User: The target is a GNAT family acetyltransferase from Cytophagales: MITIRPIAPEQTYPLRHAVLWPDKPFDYVKVENDAEGHHYGAFQADELVAVISLFVEGNVARFRKFAARPDRQRQGIGTQLMNHVIAEARRLGASTLWCDARLDAADFYRRFGMEAVSEVFYKGPIPYAQFSVTL

The starting nanobody, numbered sequentially like the target, is: AVQLQASGGGFVQPGGSLRLSCAASGFTFKDNDMGWFRQAPGKEREFVSSIESGDDEENYADSVKGRFTISRDNSKNTVYLQMNSLRAEDTATYYCAKELDKYGPRTYPYWGQGTQVTVSS

Predicted starting complex, target first:
Amino acid sequence: MITIRPIAPEQTYPLRHAVLWPDKPFDYVKVENDAEGHHYGAFQADELVAVISLFVEGNVARFRKFAARPDRQRQGIGTQLMNHVIAEARRLGASTLWCDARLDAADFYRRFGMEAVSEVFYKGPIPYAQFSVTL
Amino acid sequence: AVQLQASGGGFVQPGGSLRLSCAASGFTFKDNDMGWFRQAPGKEREFVSSIESGDDEENYADSVKGRFTISRDNSKNTVYLQMNSLRAEDTATYYCAKELDKYGPRTYPYWGQGTQVTVSS
Repeated sequence: MITIRPIAPEQTYPLRHAVLWPDKPFDYVKVENDAEGHHYGAFQADELVAVISLFVEGNVARFRKFAARPDRQRQGIGTQLMNHVIAEARRLGASTLWCDARLDAADFYRRFGMEAVSEVFYKGPIPYAQFSVTL
Repeated sequence: AVQLQASGGGFVQPGGSLRLSCAASGFTFKDNDMGWFRQAPGKEREFVSSIESGDDEENYADSVKGRFTISRDNSKNTVYLQMNSLRAEDTATYYCAKELDKYGPRTYPYWGQGTQVTVSS
């Protein structure tokens, strides 16, 4: 059973580090405006297994730092967390939801109606594009 | 009013280096993504690099990754572009830009005056 709930930004940092940038210093994963963000965790047997952070200004929302434990993937956790974020973005008044998506995750985000809206760019060696959906 | 002043261009041989600077005013610099774009004669403007507010996450076009480094100094309201291993293809007018909306899909409607970079033997 997967439970999704709001969490403090500090609770996201271990998974951000372990999953997204394991070779970077721990401080690299912090976002200076994390205090303004809405952070959510997915829990399985009281264990935090995935995180995502949502930032809203006016009618536009961005999610970032979407990280799931590798040993817990392909169990629908990402889908449930994305559905939660979409619902929260609507509740907070957003009409546009976007992210920087790794190209190898594009098909996952397309399942939620997101499409690429930028050319390819790189964060280190990894190719990304901006994906967006109107809510 | 938003003001963006790019400088540091010049003439350089292939393999050389230059450092561009962009002094910014008229907005809260630390809260805004900043970017560099370039336009060569007869070509469309292209994205070069951007640096995100908050965590200073860096984004690069494929053509410059590994050779260019973007950075920012929030205490000086300045964004930089260190350009190494320059090639003739990097010849262009370089512009710094400010995003429209911190949390929106990135658009850069605010442009500085350009600085010319010429890479030639």

Model: All structures and outcomes here are computed, not measured, with each mutant judged at its predicted interface.

User: Binder Tyr103, in CDR3, hydrogen-bonds to target Asn33, Glu36 and Trp98 and rests against Phe55 and Glu57. What does Tyr103Gln do?

Model: It ranks higher and becomes the incumbent. Gln103 only grazes target Val60, while binder Lys102 gains contact with target Glu57 and binder Pro105 with target Gln130. These contacts do not readily explain the gain.

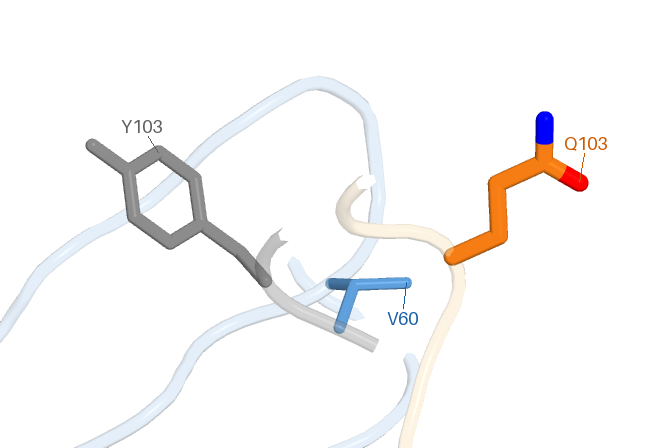
Tyr103Gln near target Val60, with the old side chain gray, the new one orange and target residues blue. The close-ups each come from a single predicted structure, whose polar contacts are dashed; the discussion ignores those that don't recur across predictions.

User: In CDR2, binder Glu52 forms salt bridges with target Arg62, Arg64 and Lys123. How does Glu52Thr fare?

Model: It ranks far lower, with no reliable binding pose. Short, neutral threonine probably cannot satisfy that positive cluster.

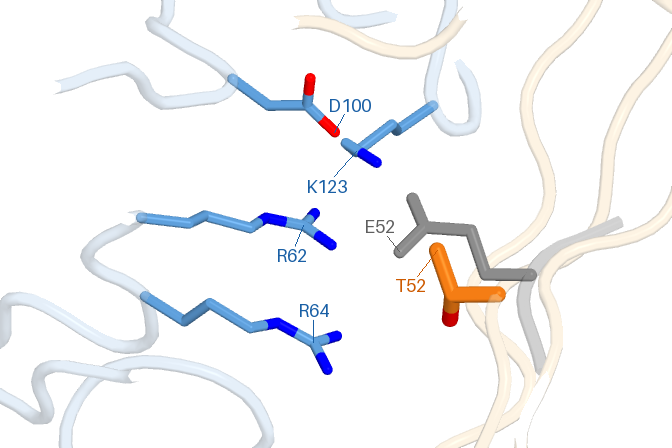
Glu52Thr beside target Arg62, Arg64 and Lys123.

User: And Gly54Asp/Gln103Tyr/Pro105Val? Binder Gly54 and Gln103 skim target Glu32 and Val60 respectively, while Pro105 lies against target Trp98, Val117 and Gln130.

Model: This mutant is predicted to bind far worse and cannot be placed confidently. Asp54 may repel target Glu32, but no replacement is isolated.

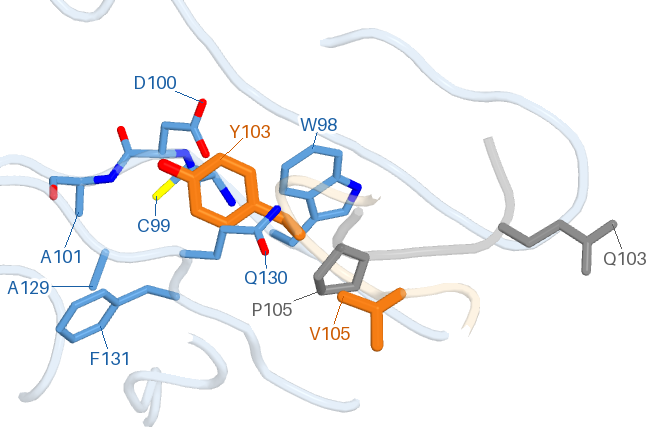
Pro105Val and Gln103Tyr near target Trp98 and Gln130.

User: Binder Asn59 touches target Phe121 and hydrogen-bonds to Lys123. What about Asn59Met?

Model: It is predicted to be harmless, and the incumbent stays. Methionine lies against both residues, perhaps offsetting the loss of the hydrogen bond and of salt bridges to target Lys65 and Lys123.

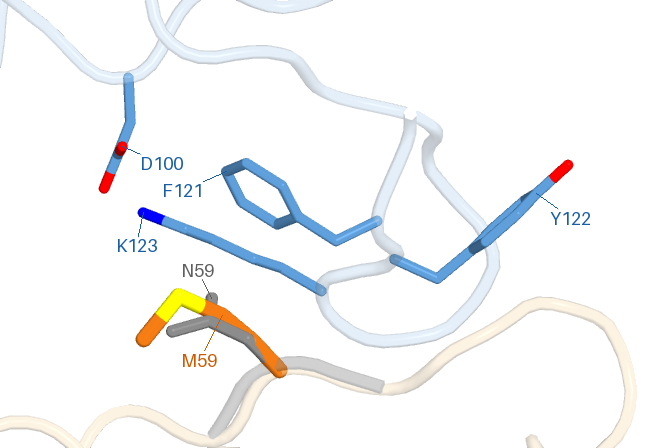
Asn59Met beside target Phe121 and Lys123.

User: Glu52Gln/Gly54Ala/Asn59Arg changes the binder residues facing the target's positive cluster, Glu32 and Phe121. What happens?

Model: It ranks lower. Gln52 hydrogen-bonds to target Arg62, and Ala54 makes a backbone bond with target Glu32. Arg59 takes over binder Arg106's salt bridge to target Asp100 but sits near target Arg62 and Lys123. A more positive CDR2 probably suits this patch poorly.

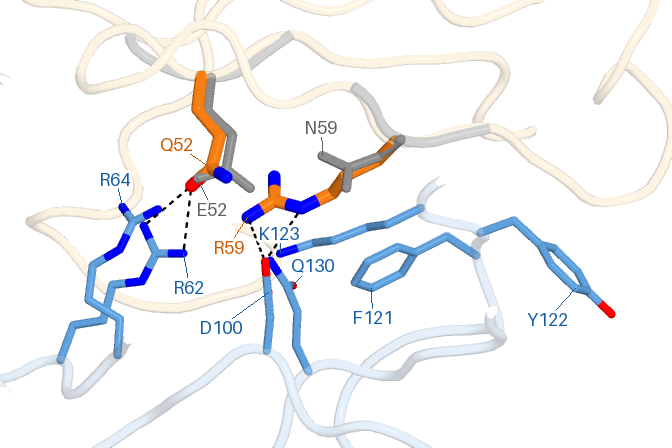
Asn59Arg and Glu52Gln among target Arg62, Asp100 and Lys123.

User: What of Glu52Tyr/Pro105Gln/Arg106Tyr? Binder Glu52 holds the cluster, Pro105 covers target Trp98, and Arg106 pairs with target Asp100.

Model: Predicted binding diminishes sharply, and no dependable pose emerges. Removing charge pairs from both loops is a plausible cause.

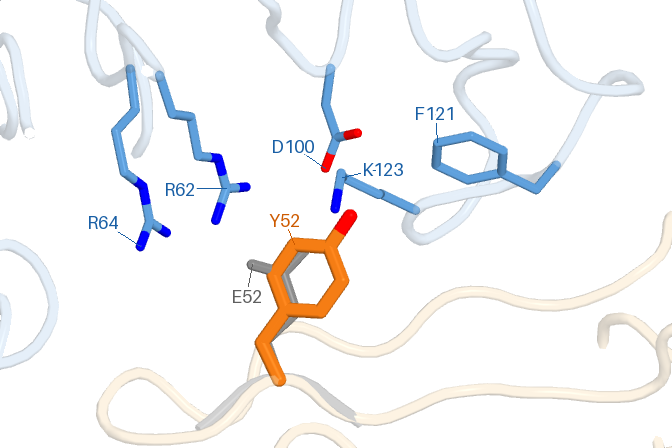
Glu52Tyr facing target Arg62, Arg64 and Lys123.

User: How does Glu52Gln do alone, given that glutamate's bridges to the cluster?

Model: It is predicted to be harmful. Gln52 keeps only a hydrogen bond to target Lys123, and binder Glu57 loses its bridge to target Arg64. Glutamine is nearly glutamate's shape, so charge appears to matter, while its reach may explain why it costs less than threonine.

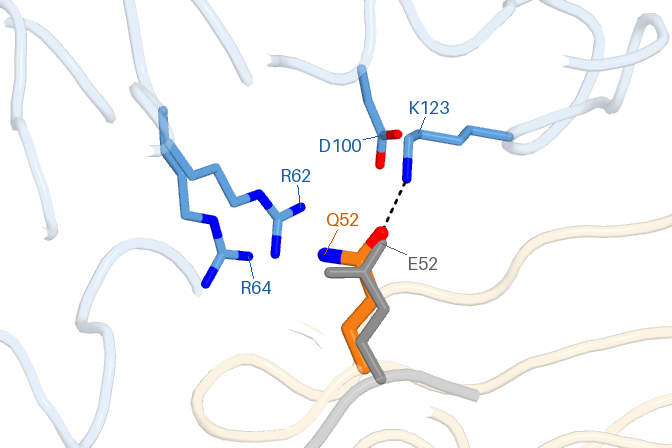
Glu52Gln beside target Arg62, Arg64 and Lys123.

User: And Asp55Gln/Gly104Ser/Arg106Gly? Binder Asp55 bridges to target Arg64 and Lys65, Gly104 brushes target Val60 and Trp98, and Arg106 meets target Asp100 and Gln130.

Model: It ranks far lower. The binder shifts, with Gln55 reaching target Tyr28 and Lys30, Ser104 finding no steady partner and Gly106 grazing target Val117. The lost salt bridges probably help hold the original orientation.

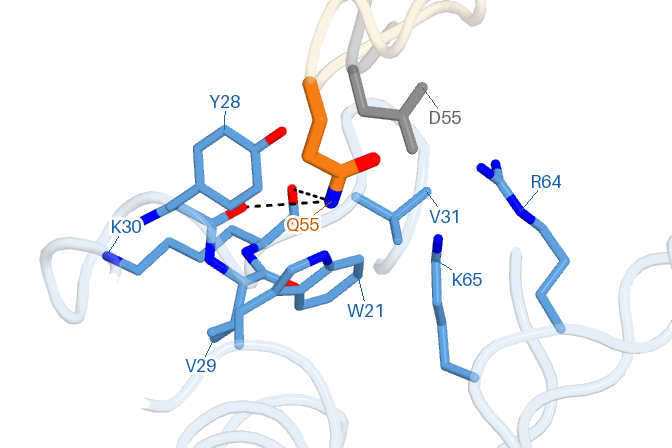
Asp55Gln with target Tyr28, Lys30, Arg64 and Lys65.

User: Gly54Tyr/Asn59Met/Pro105Val alters binder contacts with target Glu32, Phe121 and Trp98, respectively. Where does it rank?

Model: About level, so the incumbent remains. Tyr54 leans on target Glu32 and Asn33, Met59 on target Phe121 and Lys123, and Val105 on target Val117. Binder Arg106 picks up target Trp98, so gains and losses may cancel.

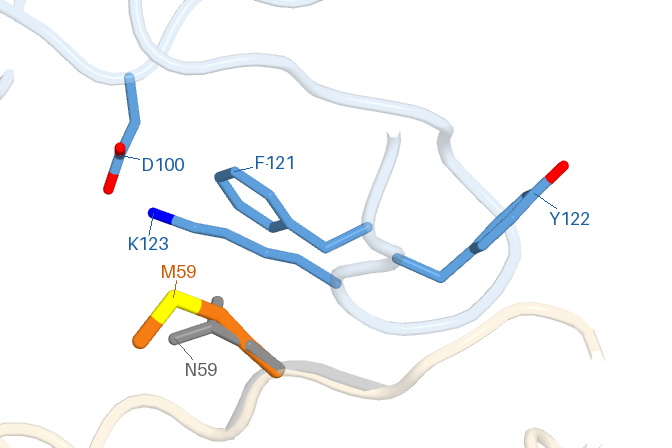
Asn59Met near target Phe121, Tyr122 and Lys123.

User: What about Glu52Arg/Gly54Ser/Glu58Arg? Binder Glu52 engages the cluster, Gly54 skims target Glu32, and Glu58 lightly touches target Tyr122 and Lys123.

Model: It is predicted to bind far worse, without a trustworthy pose. Arg52 would face positive charges, making repulsion a likely contributor.

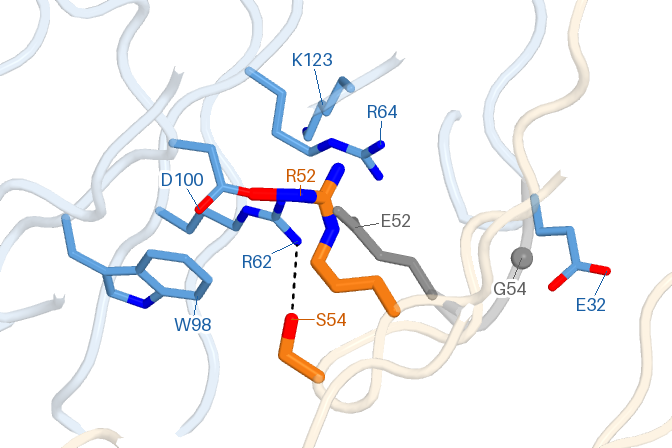
Glu52Arg and Gly54Ser near target Glu32, Arg62 and Arg64.

User: Binder Gly54 hardly reaches target Glu32. What does Gly54His change?

Model: The ranking holds about steady, and the incumbent is kept. His54 hydrogen-bonds to target Glu32 and touches Asn33, suggesting room here but little reward for filling it.

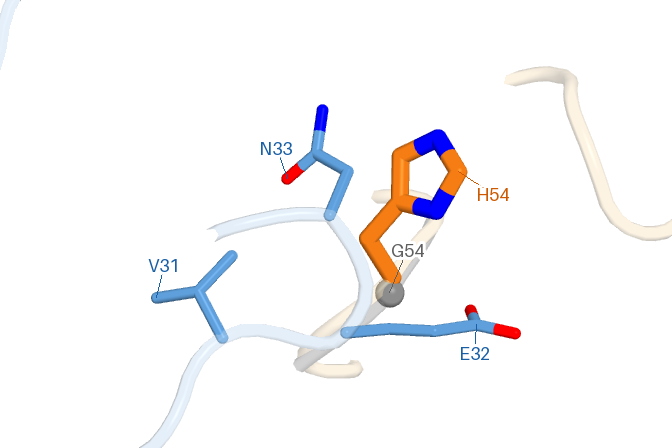
Gly54His beside target Glu32 and Asn33.

User: And Asp55Trp/Glu57Arg/Lys102Arg? Binder Asp55 and Glu57 bridge to target Arg64 and Lys65, the glutamate also to Lys123. Binder Lys102 touches the target's own Glu57.

Model: The set is predicted to be very harmful, leaving the pose uncertain. Swapping two acids for a bulky ring and a positive charge probably spoils the charge match.

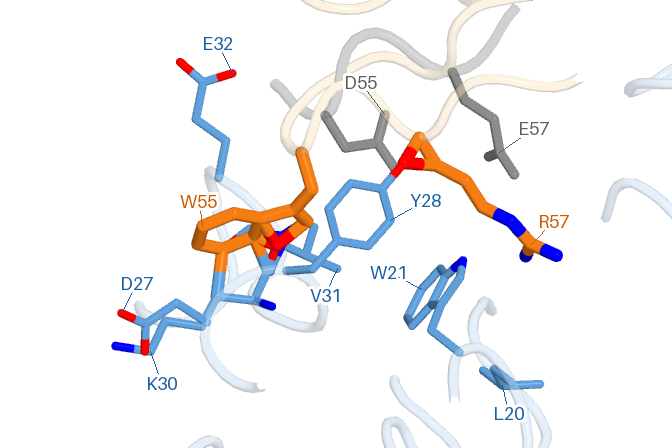
Asp55Trp and Glu57Arg with target Trp21, Tyr28 and Lys30.

User: How about Glu99Asn/Asp101Leu/Gln103Tyr? Binder Glu99 and Asp101 have no steady target partners, and Gln103 grazes target Val60.

Model: It is predicted to boost binding and becomes the incumbent. Asn99 still lacks a partner, but Leu101 settles against target Glu57 and Val60. Tyr103 contacts target Asn33 and Phe55, hydrogen-bonds to Glu36 and makes backbone bonds with target Glu57 and Trp98. Binder Lys102 gains a salt bridge to target Glu36.

Shedding two acids may help CDR3 fit this acidic, partly hydrophobic surface. That could explain why tyrosine suits this loop although glutamine outranks it in the starting one, but no replacement can take sole credit.

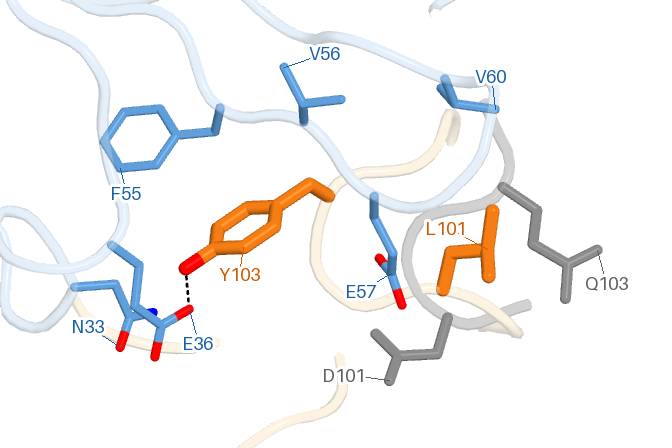
Gln103Tyr and Asp101Leu against target Glu36, Phe55, Glu57 and Val60.

User: What does Leu101Glu/Lys102Glu/Pro105Gly do? Those binder residues now contact target Val60, Glu36 and Trp98, respectively.

Model: It ranks far lower, and no convincing placement appears. The new acids probably repel target Glu36 and Glu57, and glycine may loosen the loop.

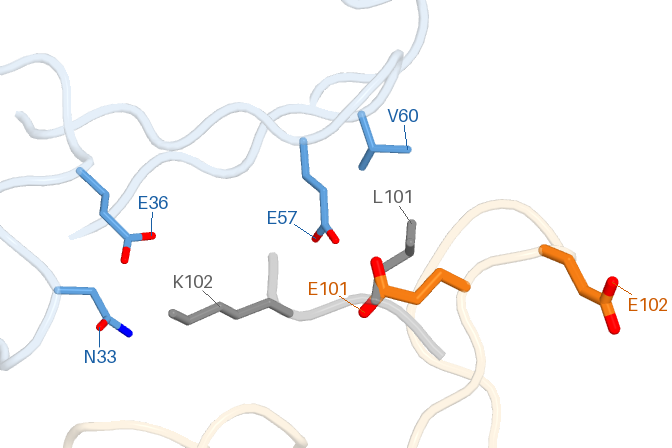
Leu101Glu and Lys102Glu near target Glu36, Glu57 and Val60.

User: And Asp55Asn/Glu58Leu/Asn59Trp? Binder Asp55 pairs with target Arg64 and Lys65, Glu58 skims target Tyr122, and Asn59 meets target Phe121 and Lys123.

Model: This mutant is predicted to bind worse. Asn55 loses the salt bridges, Leu58 stays peripheral, and Trp59 spreads over target Asp100, Phe121, Lys123 and Tyr128. The extra packing apparently cannot make up for lost charge pairing.

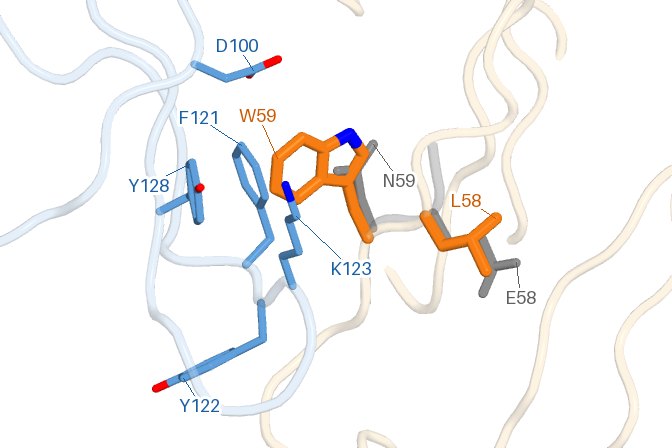
Asn59Trp and Glu58Leu beside target Phe121, Lys123 and Tyr128.

User: What about Glu58Asp/Leu101Ile/Arg106Asn? Binder Glu58 brushes target Tyr122, Leu101 touches target Glu57 and Val60, and Arg106 holds target Asp100 and Gln130.

Model: It ranks far lower. The pose moves: Asp58 remains marginal, Ile101 meets target Phe55, Glu57 and Arg62, and Asn106 keeps a backbone bond to target Gln130. Bridges to target Asp100 and Glu36 disappear, which may drive the decline.

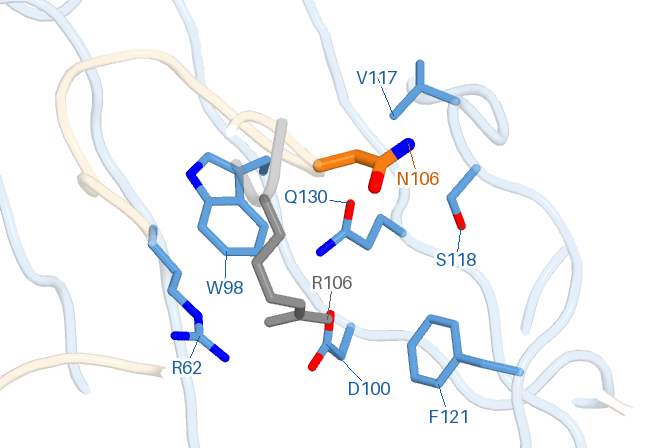
Arg106Asn near target Asp100, Ser118 and Gln130.

User: How does Gly54Thr/Asp55Ile/Leu101Val fare? Binder Gly54 skims target Glu32 and Asn33, Asp55 bridges to target Arg64 and Lys65, and Leu101 rests on target Glu57 and Val60.

Model: It is predicted to diminish binding greatly. Thr54 touches target Val31, while Ile55 and Val101 scarcely reach target Tyr28 and Glu57, respectively. Lost salt bridges and thinner packing probably both contribute.

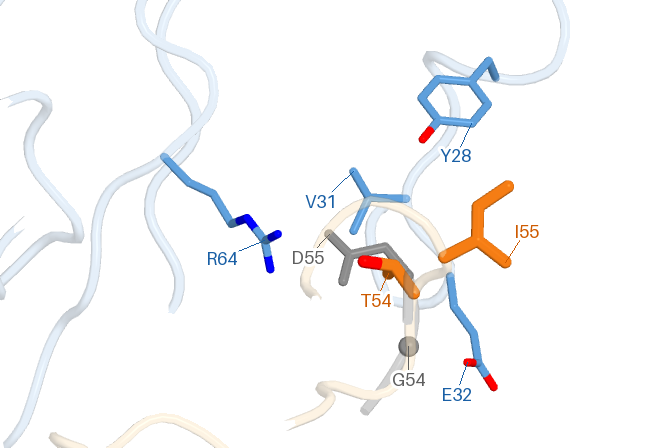
Asp55Ile and Gly54Thr near target Tyr28, Val31 and Arg64.

User: Which design ranks highest overall?

Model: The incumbent carrying Glu99Asn/Asp101Leu, with the starting Tyr103 back in place. It ranks far higher than the start and has a confidently predicted interface: AVQLQASGGGFVQPGGSLRLSCAASGFTFKDNDMGWFRQAPGKEREFVSSIESGDDEENYADSVKGRFTISRDNSKNTVYLQMNSLRAEDTATYYCAKNLLKYGPRTYPYWGQGTQVTVSS

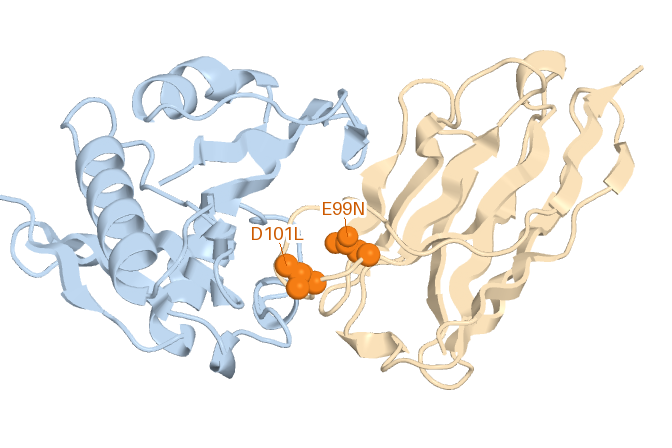
The final complex, target pale blue and binder pale orange, with Glu99Asn and Asp101Leu as orange spheres.

User: What does this target want from a binder?

Model: The predictions favor an acidic CDR2, with binder Glu52, Asp55 and Glu57 facing target Arg62, Arg64, Lys65 and Lys123. The evidence is most direct for Glu52. Nearby, binder position 59 accepts asparagine or methionine against target Phe121, and position 54 tolerates histidine. Framework Tyr60, Asp62 and Lys65 contact target Tyr122, though no mutant tests them.

In CDR3, they favor neutral Asn99 together with hydrophobic Leu101 against target Val60, positive Lys102 by target Glu36, aromatic Tyr103 on target Phe55, and Arg106 paired with target Asp100. This support comes mostly from combined replacements.

They disfavor neutralizing or reversing the bridging CDR2 acids, placing acids at binder positions 101 and 102, and combinations that remove Arg106.